Editing an antibody Fv against an integrase DNA-binding domain-containing protein

The target, an integrase DNA-binding domain-containing protein from an unclassified Magnetospirillum (possibly just one domain of it): MAKKSAHGEAFLTYFHAKRGVLMSCHEDGVTLYRTPFSNGWKLFARKKADWTIEDWKAAKRRSAEQQPWWAREIRTLPSRATLQRWLEDSMCEATCGADVEHDGYGPGGSPSWLLALHLI

The starting Fv, with its heavy and light variable domains: VH: EVQLQQSGTVLARPGASVKMSCKASGYGSDLGLIHWVKQRPGQGLEWIGTINAEVEFISYNQKFKGKAKLTAVTSASTAYMEVSSLTNEDSAVYYCTRREHREYTRSVYWGQGTSVTVSS VL: DVLMTQTPLSLPVSLGDQASISCRSSQSLVGPKGNNYLEWYLQKPGQSPKLLIYKGSNRASGVPDRFSGSGSGTDFTLKISRVEAEDLGVYYCFQYLRGYTFGGGTKLEIK

Structure prediction before any mutation:
Amino acid sequence: MAKKSAHGEAFLTYFHAKRGVLMSCHEDGVTLYRTPFSNGWKLFARKKADWTIEDWKAAKRRSAEQQPWWAREIRTLPSRATLQRWLEDSMCEATCGADVEHDGYGPGGSPSWLLALHLI
Amino acid sequence: EVQLQQSGTVLARPGASVKMSCKASGYGSDLGLIHWVKQRPGQGLEWIGTINAEVEFISYNQKFKGKAKLTAVTSASTAYMEVSSLTNEDSAVYYCTRREHREYTRSVYWGQGTSVTVSS
Amino acid sequence: DVLMTQTPLSLPVSLGDQASISCRSSQSLVGPKGNNYLEWYLQKPGQSPKLLIYKGSNRASGVPDRFSGSGSGTDFTLKISRVEAEDLGVYYCFQYLRGYTFGGGTKLEIK
């Protein structure tokens, strides 16, 4: 397991909607990820040697800006316990906080957390 | 369109194990959430479990806990299922399937199936 | 566990007939917003299953309009208004509200 503190401060944290994971991008060129089911942060990728740190950081910021609007404000994930309770119920929350069915969408079109995290 | 290509027919002895694969390819070919389904000859369909390795999520039908083990290699877009302690009851076609839950549409992709025959 | 019971087990028809297949669940499949967590699949001989109907009544892409799904709660029906040779095979209902359960199947075959 990768320790987040071993890579210094993150300059960028964002939710990667296609993968369903929270990303942490660090000044040393490391990208970490986590999910509600991971045990902390794990290595996703390292900057390739032929990139400058500046170009690499700009590319990461573009990746965050390209996420769906509903993903851009996500900084935390539901706990494993919360997700297990939702999976046993007929309702859960959308990423916006509204109560929705498992494959439902909130008032503004944000998906259920189960959809966003690719658990259904 | 996503295509799921499964590994070939397996002839096995009682007590052995078999590991089969399901590879995603085509447009939008990230592995995502993969379900596994069993079908004995002339019988119906039975859900085994589901895996999304990118989010480290696995859920099993209680009947198959300890019998089936789901894994994946996300960089190869390949999911695996291992069925252990084989008996005649494990002779079946095993399918992998991927479901896409969109707001106004539903797509479900199935592999072609892996036939497993357990003979004494 | 949610049990899914299909009737009939075998449904012999003549081409051009209407066919009706029933699926009953041991628990309601309707969610709090009114959606039914039920799908219908067709498995033709030697093929993988294919989705026909989702959320109880919505046809999947490419599915002819002679297929219709109806019902709510615990009782669901799939109707085929005019059976064609390509419709023959085994039909399965499937629930995904609490776990995942297929019905036992209904074989549509020539009389």
């Amino acid at each position: 397991m990768a320790k987040k503190s071993a890579h210094g401060e993150a300059f960028l944290t964002y939710f990667h909607a296609k993968r369903g994971v929270l990303m942490s991008c660090h000044e040393d060129g490391v990208t970490l990820y986590r999910t509600p089911f991971s045990n902390g942060w794990k290595l996703f990728a390292r900057k390739k040697a032929d990139w400058t740190i500046e170009d690499w950081k700009a590319a990461k910021r573009r990746s965050a800006e390209q996420q769906p609007w509903w993903a851009r404000e996500i900084r935390t994930l539901p706990s494993r316990a919360t997700l297990q309770r939702w999976l046993e119920d007929s309702m859960c929350e959308a990423t916006c906080g509204a109560d929705v069915e498992h494959d439902g969408y909130g008032p503004g079109g944000s998906p259920s957390w189960l959809l966003a995290l690719h658990l259904i | 369109e996503v295509q799921l290509q499964q590994s070939g027919t397996v002839l096995a002895r009682p007590g052995a194990s078999v590991k089969m694969s399901c590879k995603a390819s085509g447009y939008g070919s990230d592995l995502g959430l993969i379900h596994w389904v069993k079908q004995r000859p002339g019988q119906g369909l039975e859900w085994i479990g589901t895996i999304n390795a990118e989010v480290e999520f696995i859920s099993y039908n209680q009947k198959f806990k300890g019998k089936a083990k789901l894994t994946a290699v996300t960089s190869a877009s390949t999911a695996y299922m291992e069925v252990s302690s084989l008996t005649n009851e494990d002779s079946a076609v095993y399918y992998c399937t991927r479901r896409e839950h969109r707001e106004y549409t539903r797509s479900v992709y199935w592999g072609q199936g892996t036939s497993v025959t357990v003979s004494s | 566990d949610v049990l899914m019971t299909q009737t009939p087990l075998s449904l012999p028809v003549s081409l051009g007939d209407q066919a009706s297949i029933s699926c009953r669940s041991s628990q309601s499949l309707v969610g709090p917003k009114g959606n039914n967590y039920l799908e219908w699949y067709l498995q033709k001989p030697g093929q993988s299953p294919k989705l026909l109907i989702y959320k109880g009544s919505n046809r999947a892409s490419g599915v002819p309009d002679r297929f219709s799904g109806s019902g709510s709660g615990t009782d669901f029906t799939l109707k085929i208004s005019r059976v064609e040779a390509e419709d023959l095979g085994v039909y399965y209902c499937f629930q995904y509200l609490r776990g995942y359960t297929f019905g036992g199947g209904t074989k549509l075959e020539i009389k």

Numbering runs sequentially along each chain, not by an antibody scheme. Binder residues are marked heavy or light, and all others are the target's. Every structure and binding outcome here is a computed prediction, with no experimental affinity data behind it.

The site has contrasting regions. Heavy CDR-H2 meets a hydrophobic patch formed by target Phe37, Leu87 and Leu119, and forms salt bridges with target Arg19 and Lys42. Light CDR-L1 and heavy CDR-H3 face an acidic stretch that includes target Glu101 and Asp103 and continues through Tyr105.

Q: Briefly: heavy Glu103→Arg and predicted binding?

A: It improves it. The glutamate in CDR-H3 only rests against target Tyr105, while the arginine keeps that contact and adds a hydrogen bond through its backbone. Exchanging a negative charge for a positive one probably also suits this acidic part of the target. The edit is carried forward.

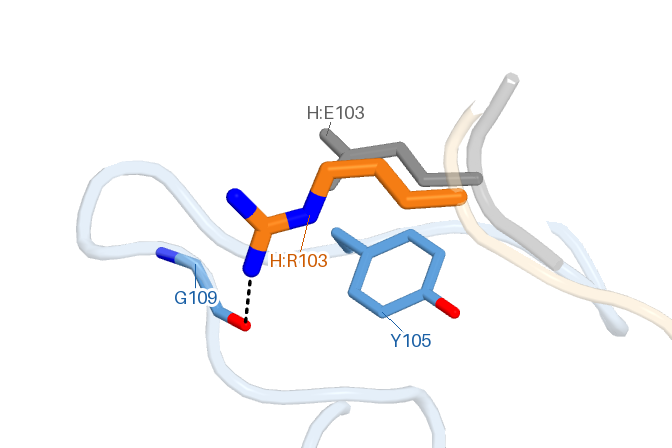
Heavy Glu103→Arg beside target Tyr105 and Gly109, with the old side chain gray, the new one orange and target residues blue. Only one of the repeated predictions is pictured each time, with dashes for its possible hydrogen bonds; only those that persist from model to model count as bonds in the text.

Q: Does light Lys33→Ile push the computed affinity up or down?

A: Down, by a lot. The CDR-L1 lysine lies against target Glu101 and hydrogen-bonds to it through the backbone. With isoleucine, no reliable placement of the binder emerges. A long, positive side chain may suit this acidic loop better than a branched, hydrophobic one. The edit is dropped.

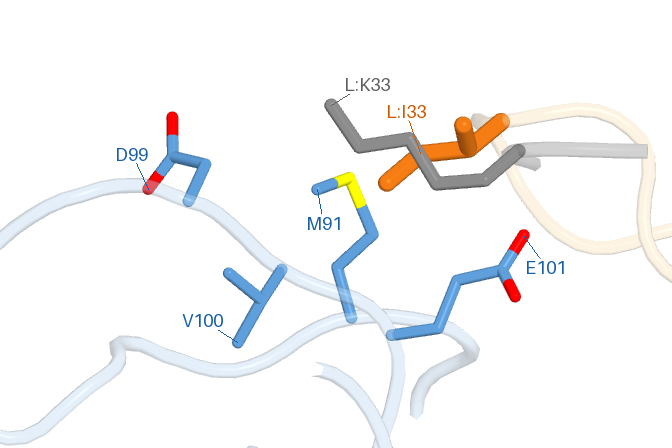
Light Lys33→Ile with target Met91, Asp99, Val100 and Glu101.

Q: Do heavy Asn52→Ala and light Tyr37→Leu leave predicted binding unchanged?

A: No, it falls sharply. Heavy Asn52 hydrogen-bonds to the backbone of target His118, and light Tyr37 to target Glu101 and Asp103. The mutant loses both polar side chains and an aromatic ring, and its position on the target becomes uncertain. Either edit could be responsible, and neither is kept.

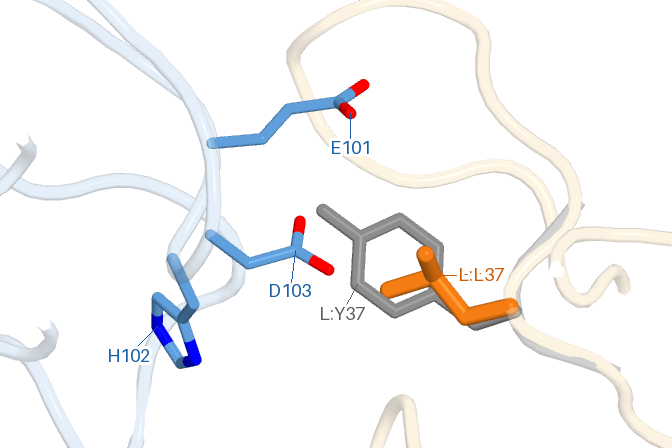
Light Tyr37→Leu with target Glu101, His102 and Asp103, the mutant laid onto the earlier design's pose.

Q: Is heavy Asn52→Leu with heavy Phe57→His an upgrade in modelled binding over the best design so far?

A: No, it's a downgrade. The leucine trades the hydrogen bond to target His118 for contact with Leu87 and Leu119. The phenylalanine spans target Phe37, Leu87 and Leu119, whereas the smaller, more polar histidine reaches only Leu87. The binder shifts, and heavy Glu54 loses its salt bridge to target Arg19. The new hydrophobic contacts apparently fail to make up for these losses, and the pair is discarded.

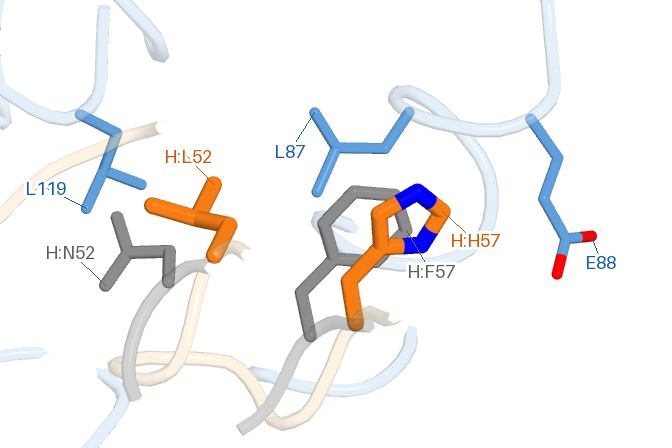
Heavy Phe57→His and Asn52→Leu with target Leu87, Glu88 and Leu119, the old binder laid onto the new pose.

Q: Briefly: heavy Leu33→Gly plus light Gly31→Ile, and predicted binding?

A: They impair it severely. Heavy Leu33 sits against target Leu119 and Ile120, and glycine has no side chain to offer them. Light Gly31 only grazes target Glu101, and isoleucine might crowd that loop or restrict its backbone. The mutant yields no trustworthy complex to distinguish these explanations, and both edits are dropped.

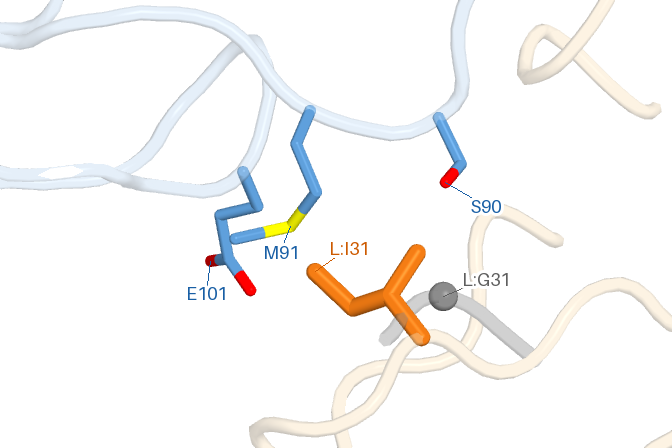
Light Gly31→Ile with target Ser90, Met91 and Glu101.

Q: Would you expect heavy Gly28→Asp and heavy Asn52→Gln to push affinity up or down?

A: Neither direction, the prediction suggests. The glycine hardly reaches target Lys18, while the aspartate forms a salt bridge with it. The longer glutamine still touches target His118 but loses the asparagine's hydrogen bond. Elsewhere, heavy Glu56 gains a hydrogen bond to target Tyr33, and heavy His101 lets go of target Asp103. Gains and losses may cancel, and the best design so far stands.

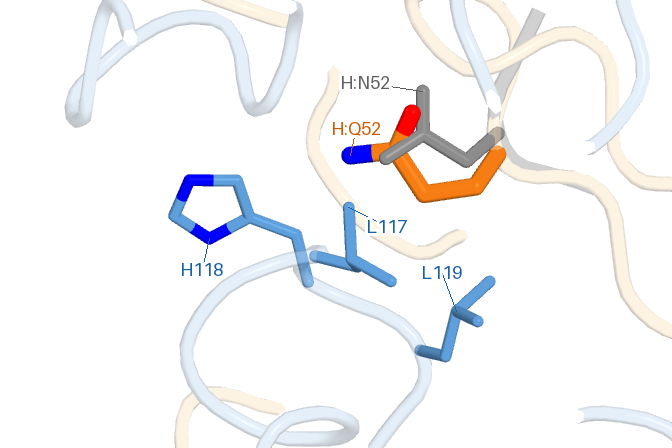
Heavy Asn52→Gln with target Leu117, His118 and Leu119.

Q: Is computed binding unchanged by heavy Glu54→Asp together with heavy Arg103→Phe?

A: No, it goes far down. Aspartate keeps the charge of heavy Glu54 but may be too short for its salt bridge to target Arg19. Phenylalanine removes the positive charge beside target Tyr105. The mutant has no dependable binding position, so both explanations remain guesses. Neither edit stays.

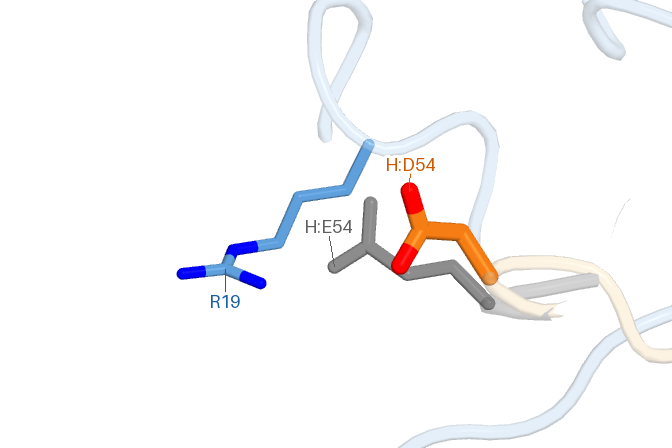
Heavy Glu54→Asp with target Arg19.

Q: Are heavy Glu54→Leu and heavy Val55→Ile an upgrade for predicted binding?

A: No, they're a large downgrade. The leucine gives up the salt bridge to target Arg19 and lies against Phe37. The valine touches target Gly20 and Thr35, with a backbone hydrogen bond to Thr35. The isoleucine instead meets target Phe37, Leu83, Gln84, Leu87 and Leu119, and its backbone bonds to Gln84. Broader hydrophobic contact seems a poor exchange for the original polar anchors, and the edits are set aside.

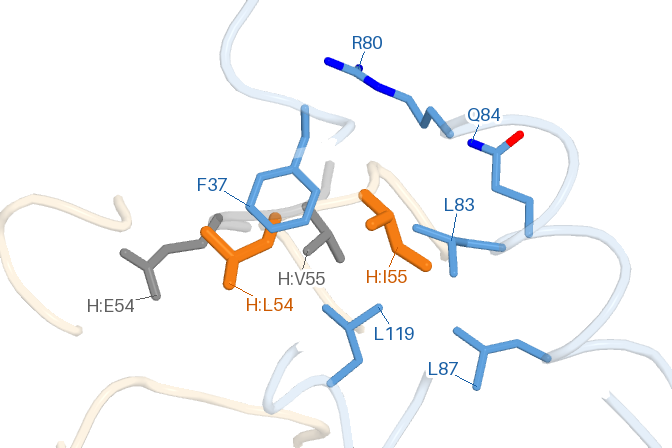
Heavy Val55→Ile and Glu54→Leu with target Phe37, Arg80, Leu83, Gln84, Leu87 and Leu119, the old binder laid onto the new pose.

Q: Briefly: heavy Asp30→Val with light Tyr37→Phe, and modelled binding?

A: They improve it. The aspartate only brushes target Lys18, whereas valine nestles against Lys18 and Arg19, presumably along their hydrocarbon stems. Phenylalanine loses the tyrosine's hydrogen bonds, but its ring lies against target Glu101 and Asp103, so the hydroxyl appears dispensable. Light Gly34 gains a backbone hydrogen bond to target Glu101 and light Tyr96 meets target Asp103, though heavy His101 loses its hydrogen bond there. The credit cannot be divided, and both edits are carried forward.

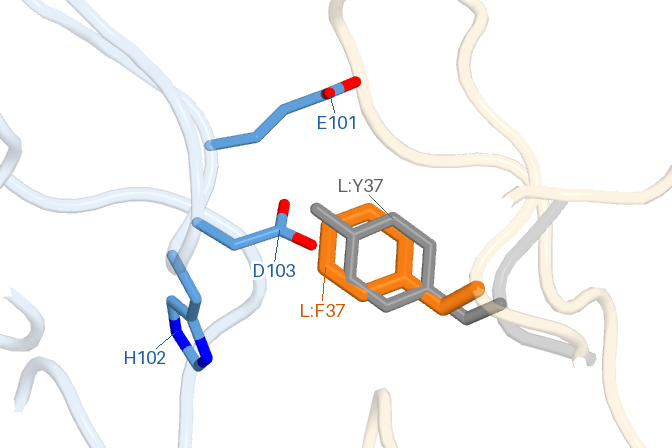
Light Tyr37→Phe with target Glu101, His102 and Asp103.

Q: Which way does light Lys33→Gln push the predicted affinity?

A: Down. The lysine now touches target Met91 as well as Glu101. Glutamine keeps the backbone hydrogen bond to Glu101, trades Met91 for Val100, and adds hydrogen bonds to the backbone of target Glu101 and Tyr105. However, the binder shifts, costing heavy Val30 its contact with target Lys18 and heavy Leu33 its contact with target Leu119. As with isoleucine, the missing positive charge may matter. The lysine stays.

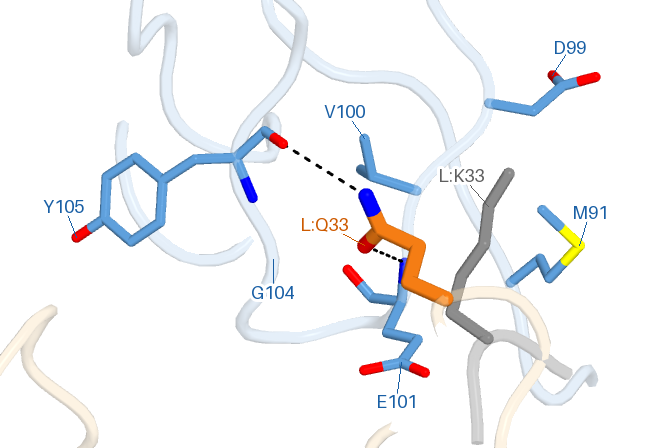
Light Lys33→Gln with target Met91, Asp99, Val100, Glu101, Gly104 and Tyr105.

Q: Do heavy His101→Tyr and light Arg98→Asn leave computed binding as it is?

A: No, it drops steeply. The bulkier tyrosine keeps the histidine's contacts with target Asp103 and Leu115 and reaches Ile120, but loses the backbone hydrogen bond to target Tyr105. Light Arg98 hydrogen-bonds to the backbone of target Glu88, while the shorter asparagine finds no lasting partner. The binder also moves, and heavy Asn52 switches from target His118 to Leu119. Either edit might cause this, and neither is kept.

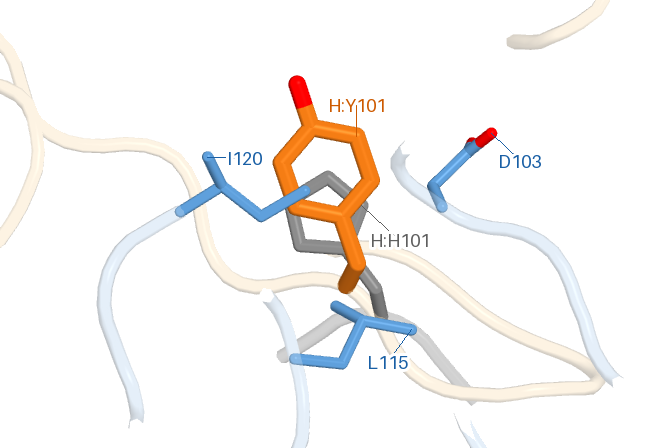
Heavy His101→Tyr with target Asp103, Leu115 and Ile120.

Q: For predicted binding, is heavy Glu54→Asp with heavy Phe57→Leu an upgrade over the best design so far?

A: No, it's a major downgrade. The acid that pairs with target Arg19 is shortened, and the ring covering target Phe37, Leu87 and Leu119 gives way to a smaller side chain. The modelled complex is too uncertain to show new contacts. Both mutants with heavy Asp54 fare badly, which casts suspicion on it without isolating it. The pair is dropped.

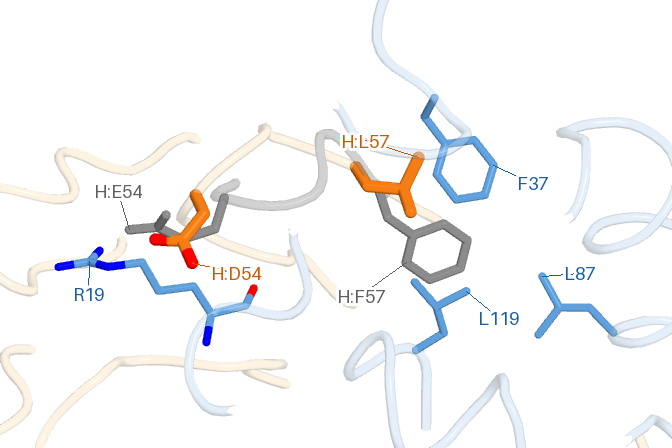
Heavy Phe57→Leu and Glu54→Asp with target Arg19, Phe37, Leu87 and Leu119, the mutant laid onto the earlier design's pose.

Q: Briefly: heavy His101→Asp and computed binding?

A: It impairs it greatly. Aspartate preserves the backbone hydrogen bond to target Tyr105 and the contact with Leu115, but loses the histidine's contact with target Asp103. Repulsion between neighboring acids is a likely reason. The histidine stays.

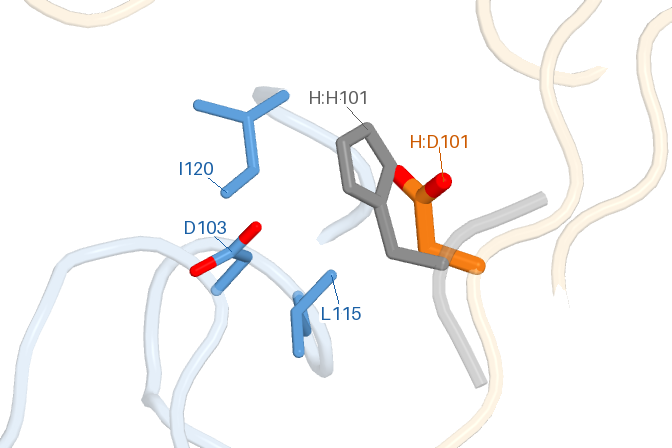
Heavy His101→Asp with target Asp103, Leu115 and Ile120.

Q: In your view, do heavy Gly28→Asp and heavy Arg102→Gly push the modelled affinity up or down?

A: Up. The aspartate again turns a faint contact with target Lys18 into a salt bridge. Heavy position 102 only skims target Tyr105 with either residue, so contacts do not explain any effect of the glycine, though it may loosen CDR-H3. Heavy His101 regains its hydrogen bond to target Asp103, while light Lys55 loses its salt bridge there. Neither edit is tested alone, and both are carried forward.

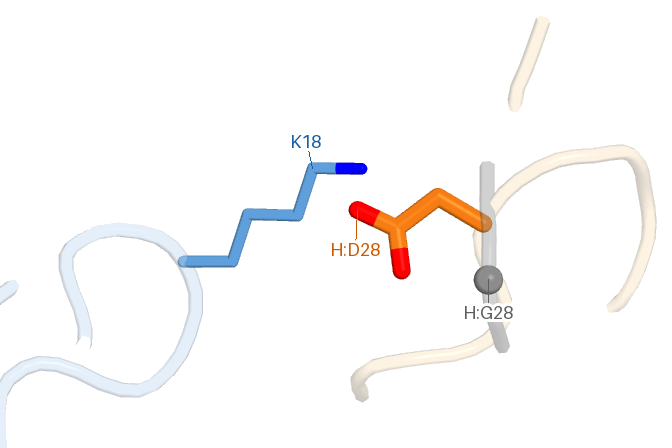
Heavy Gly28→Asp with target Lys18.

Q: On this updated design, does light Lys33→Gln leave predicted binding unchanged?

A: No, it goes down. Glutamine again exchanges target Met91 for Val100 and hydrogen-bonds to the backbone of target Glu101 and Tyr105. The binder shifts, pulling heavy Val30 off target Lys18 and Arg19, and heavy Leu33 off target Leu119. Extra local bonds seem not to repay the distant losses, and the edit is dropped.

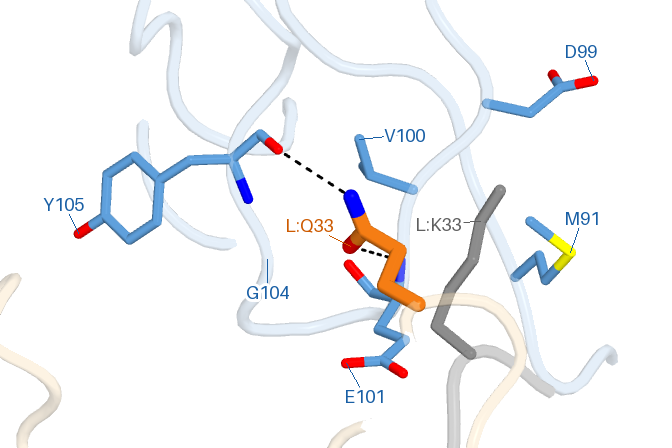
Light Lys33→Gln with target Met91, Asp99, Val100, Glu101, Gly104 and Tyr105.

The best design overall carries heavy Gly28→Asp, Asp30→Val, Arg102→Gly and Glu103→Arg, plus light Tyr37→Phe. It is predicted to bind far better than the start, with a confidently modelled interface.

Its sequence: VH: EVQLQQSGTVLARPGASVKMSCKASGYDSVLGLIHWVKQRPGQGLEWIGTINAEVEFISYNQKFKGKAKLTAVTSASTAYMEVSSLTNEDSAVYYCTRREHGRYTRSVYWGQGTSVTVSS VL: DVLMTQTPLSLPVSLGDQASISCRSSQSLVGPKGNNFLEWYLQKPGQSPKLLIYKGSNRASGVPDRFSGSGSGTDFTLKISRVEAEDLGVYYCFQYLRGYTFGGGTKLEIK

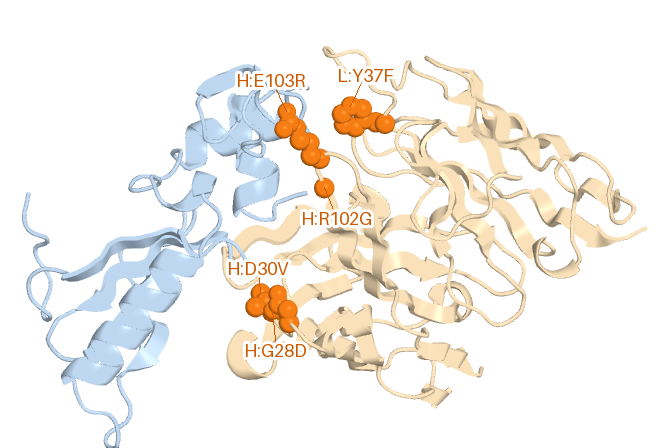
The whole final complex, with the target pale blue, the binder pale orange and side chains that differ from the start as orange spheres.

Along the target's acidic stretch, the predictions favor positive side chains at heavy 103 and light 33, and histidine at heavy 101. These preferences have the firmest support, since each position is tested alone. In the final model, heavy Arg103 also hydrogen-bonds to the backbone of target Gly106 and Pro107, and heavy Arg106 pairs with target Asp103.

Evidence from paired edits favors an aromatic ring at light 37, and heavy Asp28, Val30 and Glu54 around target Lys18 and Arg19. It also favors keeping heavy Phe57 and Leu33 on the hydrophobic surface around target Leu119, heavy Asn52 bonded to target His118, and heavy Val55 at target Thr35.

The predictions disfavor acids at heavy 101 and 103, loss of the lysine at light 33, and edits that gain hydrophobic contact or local hydrogen bonds at the price of moving the binder off these anchors.